Mutations in a minibinder against a bacterial VRR-NUC domain-containing protein

The target, a bacterial VRR-NUC domain-containing protein: MRTSLARRRNVTPIEHDEQVMLIRWTRLATVAHPELDLLYAIPNGGERNKIIAAKLKAEGVRKGVPDLHLPVPRAGYCGLYVEMKRRKGGVVSEEQRVWIARLAEQGHRVEVCKGWEQARDVIVSYLAAA

The starting binder, 84 residues long: NRDAYAIPGYMEAARPPLAPFFASISPEEKKHALATLYNRDLITKRDVREEARRLGVSAAEVLAIEEPDDEVMDRLEDHDDRLR

Co-folded model of the target and the binder:
């Protein structure tokens, strides 16, 4: 078991680990919910290399945009956006609040989820809605 | 309780597209693949028992696997990649 080495390298943000777990869940859940093939991650910053960060910004990457998008209409919404947060201490930034409000104004459902299980429950509930 | 979060009808939907993958792996690997579906909250304990029987593996051993093999999990997750 390689847990000790992997645990030391897991000093990266907990949000990343939760998003990875959710994506791994979706890879198998798509068998029952084919619409999940349309779920994709939105680049939204965090690059520490200034040259790469400038390139991503020039390509249209925007700070504060939600982490995930499911462009599947349900219950009158145009689609679902999910902002991933760690289970404890996750903070919604001002940029994120602005994006959440503006997306909601345009008819999208936007959810802030603390942990992959909460995001899973939101996604399953969203897809079950008429 | 994992059963509360399972997707209703998941195994019925998943059996046909996953059948080639399950047919291609060893009995030990079958246990790890089925354990992955259970540990990811996709199927119930009842689903594990029924599918383990179909696969010819021990449901008790499947349910005891807390950390399925990484290679098996990866291959299961990529089961459709050969179609690309």
């Amino acid at each position: 078991m390689r847990t000790s080495l992997a645990r030391r390298r897991n000093v990266t943000p907990i949000e990343h680990d939760e998003q990875v777990m959710l994506i791994r869940w979706t890879r198998l859940a798509t068998v029952a919910h084919p619409e999940l093939d349309l779920l994709y991650a939105i680049p939204n910053g965090g690059e520490r290399n200034k040259i790469i960060a400038a390139k991503l910004k020039a390509e249209g990457v925007r700070k504060g945009v939600p982490d995930l998008h499911l462009p599947v209409p349900r219950a009158g919404y145009c689609g679902l956006y999910v902002e991933m947060k760690r289970r404890k201490g996750g903070v919604v930034s001002e940029e994120q609040r602005v994006w959440i409000a503006r997306l909601a104004e345009q008819g999208h459902r936007v959810e802030v989820c603390k942990g992959w299980e909460q995001a899973r429950d939101v996604i399953v509930s969203y897809l079950a809605a008429a | 309780n994992r059963d509360a979060y399972a997707i209703p009808g998941y195994m019925e939907a998943a059996r046909p597209p996953l059948a080639p993958f399950f047919a291609s792996i060893s009995p030990e690997e079958k246990k790890h693949a089925l354990a992955t579906l259970y540990n990811r909250d996709l199927i119930t304990k009842r689903d594990v028992r029924e599918e383990a029987r179909r696969l010819g593996v021990s449901a008790a051993e499947v349910l005891a696997i807390e950390e399925p093999d990484d290679e098996v999990m990866d291959r299961l997750e990529d089961h459709d990649d050969r179609l690309r």

The site centres on a helical stretch of the target, where M21, W25, L28, A29, V31 and A32 offer a nonpolar surface beside the positively charged R24 and R27. Target H33 follows in a loop, and another helical stretch contributes W116 and R120.

All structures and mutation effects here are inferred from computer predictions, not measured. Each step makes one mutation in the current lead, the best binder so far, beginning with the starting sequence.

Step 1. What does E77L do to the binder's fifth helix, where the glutamate forms a salt bridge with target R24 and lies against R27 and L28? Result: A predicted loss, and the starting design remains the current lead. The mutant cannot be placed reliably on the target. Leucine cannot pair with arginine, so the missing charge is a likely cause.

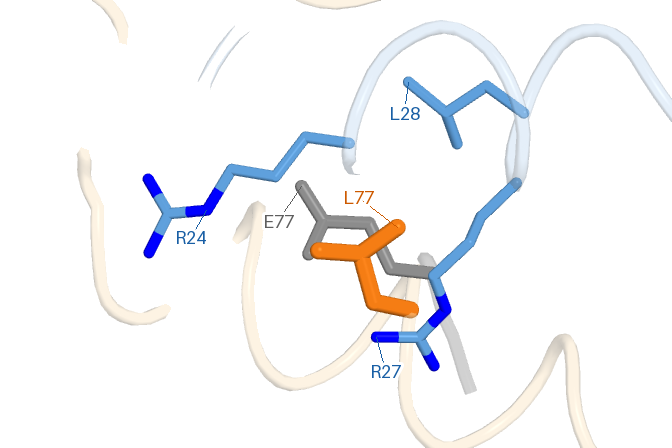
E77L is shown with the old side chain in gray, the new one in orange, and target R24, R27 and L28 in blue. Dashes in these pictures mark polar contacts in a single prediction; the text goes by what most predictions agree on, which may be fewer bonds.

Step 2. How does E77Q fare, keeping the shape of the glutamate that pairs with target R24 but removing its charge? Result: It is predicted to weaken binding and is dropped. Again no dependable bound arrangement emerges, which suggests that polarity and length cannot stand in for the negative charge.

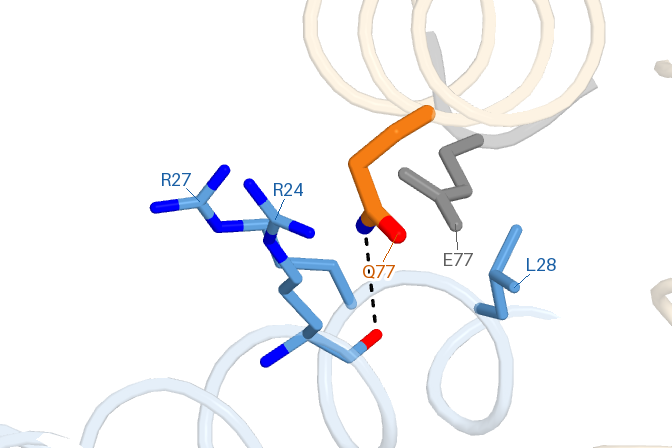
E77Q is shown beside target R24, R27 and L28.

Step 3. What follows from R40F in the binder's second helix, where the arginine rests against the similarly charged target R24? Result: A predicted gain, and this variant becomes the current lead. The binder shifts, and F40 nestles among target M21, R24, W25, L28 and W116. Binder I7 also reaches target A32, and binder M73 meets target R24. The mutation probably both relieves charge repulsion and fills a largely hydrophobic pocket, though this step cannot separate the two effects.

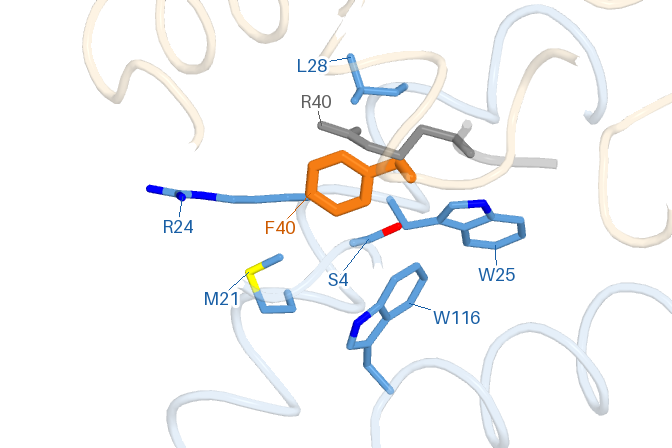
R40F is shown with target M21, R24, W25, L28 and W116.

Step 4. What happens with Y10F in the binder's first helix, where the tyrosine hydrogen-bonds to the backbone of target L28 and contacts L28, V31 and A32? Result: The predicted effect is negative, so Y10 stays. Phenylalanine keeps target V31 and A32 but loses L28, and the binder shifts, trading several contacts elsewhere. The tyrosine hydroxyl seems to help fix this helix in place.

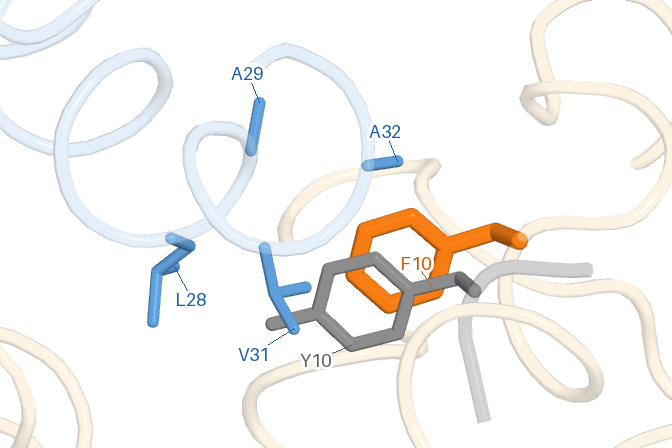
Y10F is shown with target L28, A29, V31 and A32.

Step 5. How does the binder respond to A14R, at a first-helix alanine that just grazes target V31? Result: A predicted loss, leaving the current lead as it is. The position of the mutant on the target is too uncertain for its contacts to be read. A long, charged side chain may fit poorly so near the nonpolar valine.

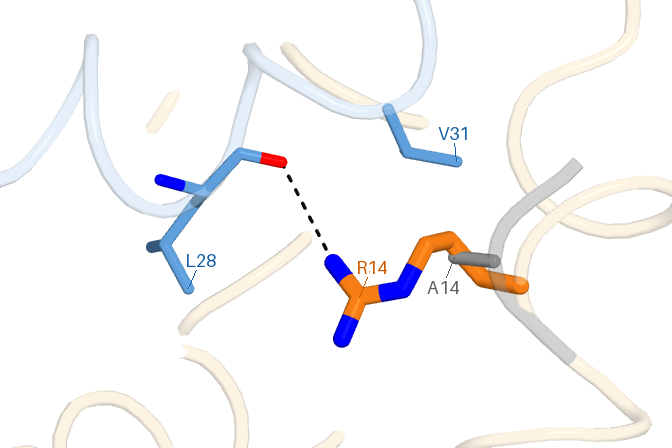
A14R is shown near target L28 and V31.

Step 6. What comes of Y38F, at a position in the binder's second helix with no consistent target contact? Result: Predicted binding is about the same, and the mutation is not kept. F38 only brushes target R2, while binder I7 and M73 lose their contacts with target A32 and R24, respectively. This hydroxyl appears to contribute little.

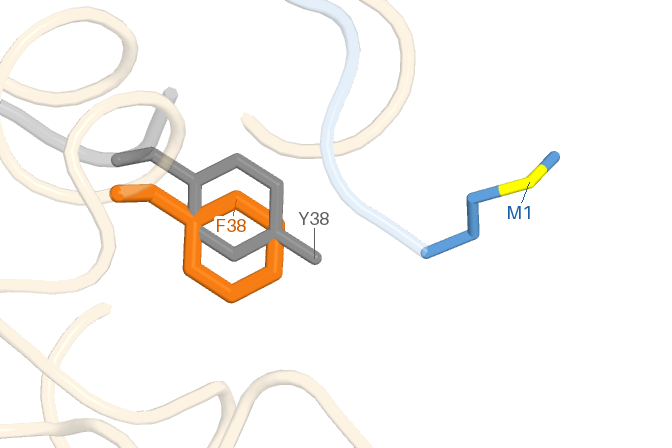
Y38F is shown with target M1.

Step 7. What is the effect of R84K at the binder's last residue, which lies against target T30 and forms a salt bridge with D37? Result: The predicted effect is neutral, and R84 stays. Lysine makes no lasting target contact, and the binder shifts so that its P17 meets target V31. A salt bridge at a presumably mobile chain end may be worth little.

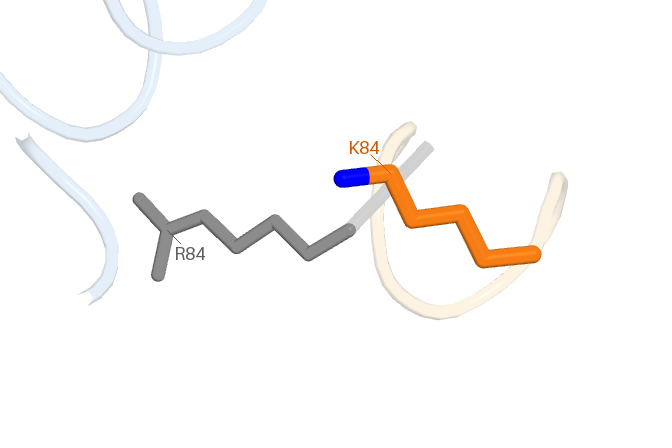
R84K is shown with the old binder laid onto the new pose and no target residue near enough to draw.

Step 8. What does D80V do in the binder's fifth helix, where the aspartate lightly touches target R27, L28, T30 and V31? Result: It is predicted to strengthen binding, making R40F+D80V the current lead. V80 sits against target L28 and V31. Among other adjustments, binder D78 gains a salt bridge with target R27, and binder I7 and A13 meet target W25 and A32, respectively. Valine probably suits this nonpolar patch better than a carboxylate, which is costly to shield from water.

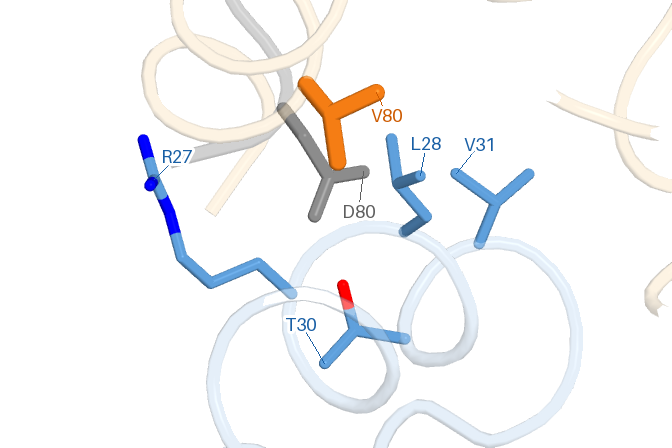
D80V is shown with target R27, L28, T30 and V31.

Step 9. How does D74Q fare, at a fifth-helix aspartate that now makes only glancing contact with target R24? Result: No clear change is predicted, so the current lead stands. Glutamine touches target R24 just as lightly, and binder D70 forms a salt bridge with that arginine, perhaps making up for the removed charge.

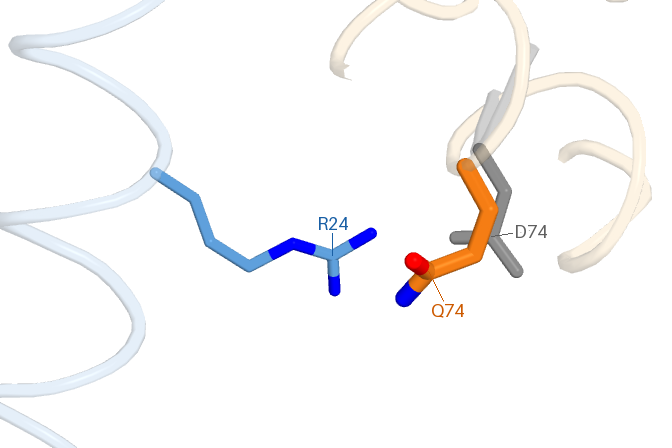
D74Q is shown beside target R24.

Step 10. What happens when E77D shortens the binder side chain that now forms salt bridges with target R24 and R27 and leans on L28? Result: A predicted loss, and E77 is retained. Aspartate pairs with target R27 alone, and binder D78 loses its own bridge to that residue. Charge is apparently not enough: the extra methylene of glutamate seems necessary to reach both arginines and the leucine.

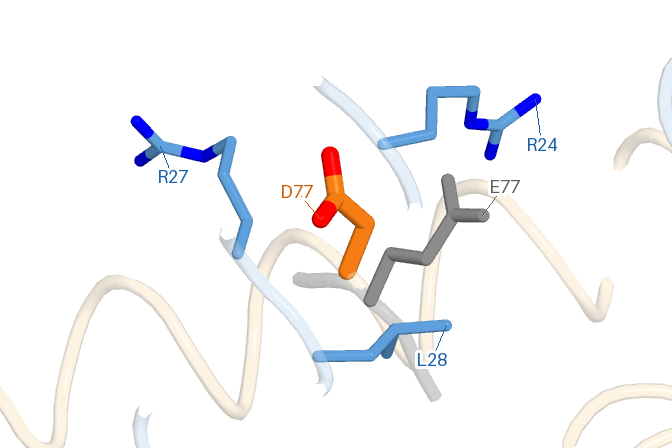
E77D is shown with target R24, R27 and L28.

Step 11. What does Y10F do now that V80 is present, with the tyrosine still hydrogen-bonded to the backbone of target L28 and touching L28, V31 and A32? Result: The predicted effect is again negative, and the mutation is set aside. This time the ring keeps its neighbours and adds target A29. Since the packing survives, the missing hydrogen bond is the likeliest explanation for both Y10F results.

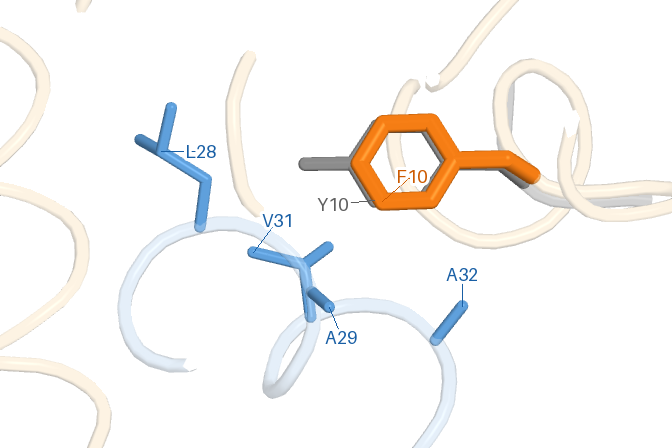
Y10F is shown among target L28, A29, V31 and A32.

Step 12. What comes of A13L, which enlarges a first-helix binder residue resting on target A32? Result: Predicted binding holds roughly level, and A13 stays. Leucine touches the same target alanine, while nearby binder A14 loses contact with target V31. The added bulk finds no new partner, which may be why it brings no benefit.

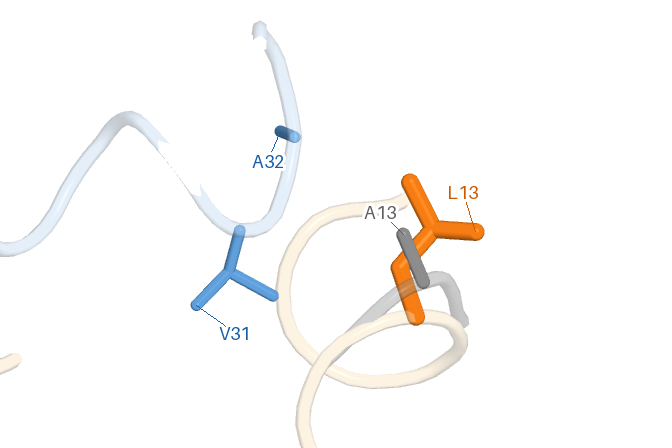
A13L is shown with target V31 and A32.

Step 13. What follows when E77R reverses the charge of the binder residue paired with target R24 and R27? Result: The mutation is predicted to weaken binding and is not carried forward. R77 still lies against target R24, R27 and L28, but puts a positive charge next to both arginines, so repulsion is the probable cause. Binder V80 also loses target L28, and binder A13 loses target A32.

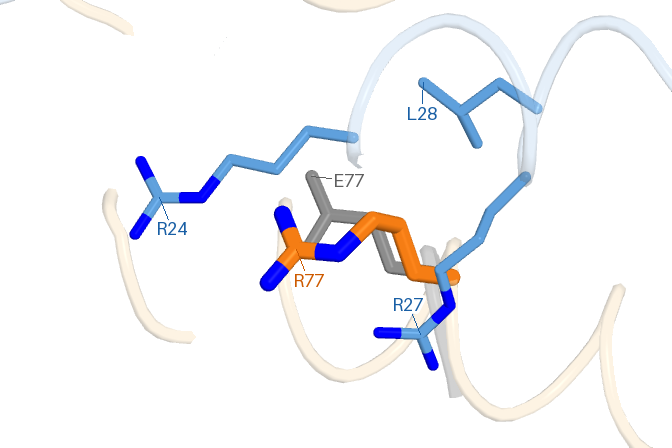
E77R is shown beside target R24, R27 and L28.

Step 14. How does A14E fare, placing an acid where the binder's alanine sits against target V31? Result: A predicted loss, so the alanine remains. Glutamate finds no stable target contact, and binder Y10 and A13 both lose touch with target A32. As arginine also fares poorly here, size or polarity seems more relevant than the sign of the charge.

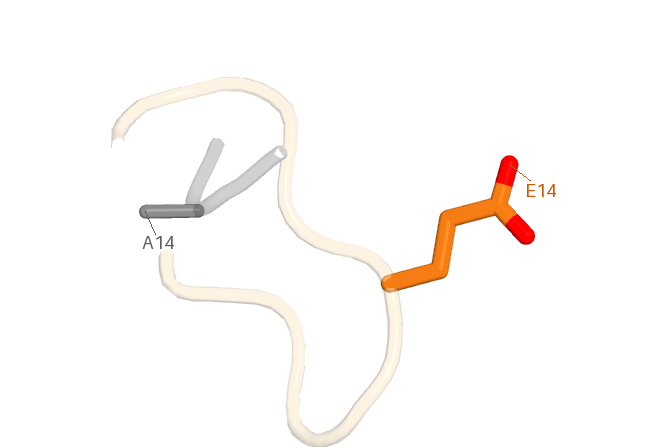
A14E is shown with the old binder overlaid on the new pose and no target residue close enough to include.

Step 15. What is the effect of I7D, at a binder loop residue that contacts target W25, A29 and H33? Result: The prediction is essentially unchanged, and I7 is kept. Aspartate gives up target W25 and A29 but stays against H33 and hydrogen-bonds to it. The new polar interaction may offset the lost hydrophobic contact.

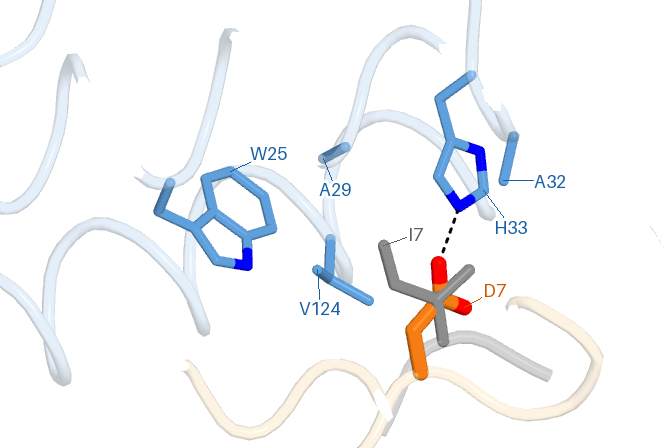
I7D is shown with target W25, A29, A32, H33 and V124.

Step 16. What does A14V do, offering target V31 a larger nonpolar neighbour than the alanine it now touches? Result: The predicted effect is negative, and the current lead is unchanged. Valine still meets target V31, but binder Y10 loses that residue, and binder A13 and I7 lose target A32 and W25, respectively. Together with the arginine and glutamate results, this suggests room for only a small side chain.

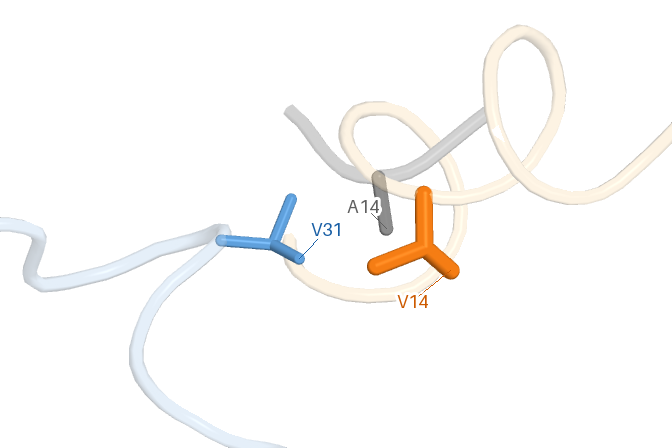
A14V is shown next to target V31.

Step 17. What happens with D70N, at a fifth-helix aspartate that has no regular target partner in the current lead? Result: Neither gain nor loss is predicted, and D70 stays. Asparagine likewise makes no consistent contact, although binder F40 picks up target L5. The charge here appears dispensable in this design.

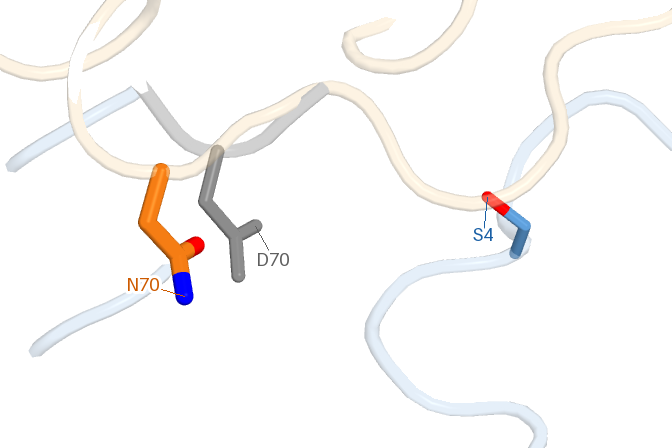
D70N is shown with target S4.

Step 18. What comes of D41G, which removes a binder loop side chain that lies against target R120 and forms a salt bridge with it? Result: A predicted gain, and the mutation joins the current lead. Glycine only skims target R120, but the backbone of binder F40 now hydrogen-bonds to that arginine, while binder I7 loses target W25. The small size and flexibility of glycine may let the main chain approach more closely, outweighing the lost salt bridge.

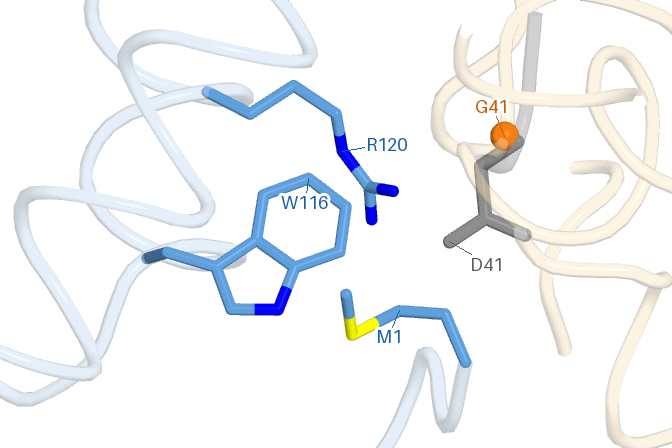
D41G is shown with target M1, W116 and R120.

The best design overall is R40F+D41G+D80V, a large predicted gain over the start: NRDAYAIPGYMEAARPPLAPFFASISPEEKKHALATLYNFGLITKRDVREEARRLGVSAAEVLAIEEPDDEVMDRLEDHVDRLR

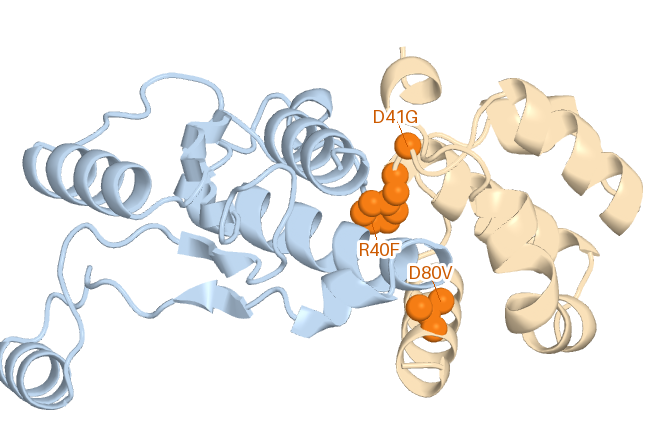
The final complex is shown with the target in pale blue, the binder in pale orange, and the R40F+D41G+D80V positions as orange spheres.

What does this target want from a binder? The predictions favor hydrophobic coverage of the helical surface around target L28. An aromatic ring at binder position 40 fits among target M21, R24, W25, L28 and W116, and a valine at binder position 80 covers target L28 and V31. Binder L42 and L76 also contact this surface, though neither is varied.

Around that core, the predictions favor precisely placed polar groups: glutamate at binder position 77 to reach target R24 and R27, and tyrosine at binder position 10 to hydrogen-bond to the backbone of target L28. They also favor small residues at two binder positions, alanine at 14 against target V31 and glycine at 41, where the neighbouring backbone meets target R120. Binder positions 7, 13, 38, 70, 74 and 84 each tolerate the one substitution tried.

The predictions argue against a positive charge at binder position 40 or 77, a neutral or shortened side chain at 77, an aspartate at 41 or 80, removal of the hydroxyl at 10, and added bulk at 14.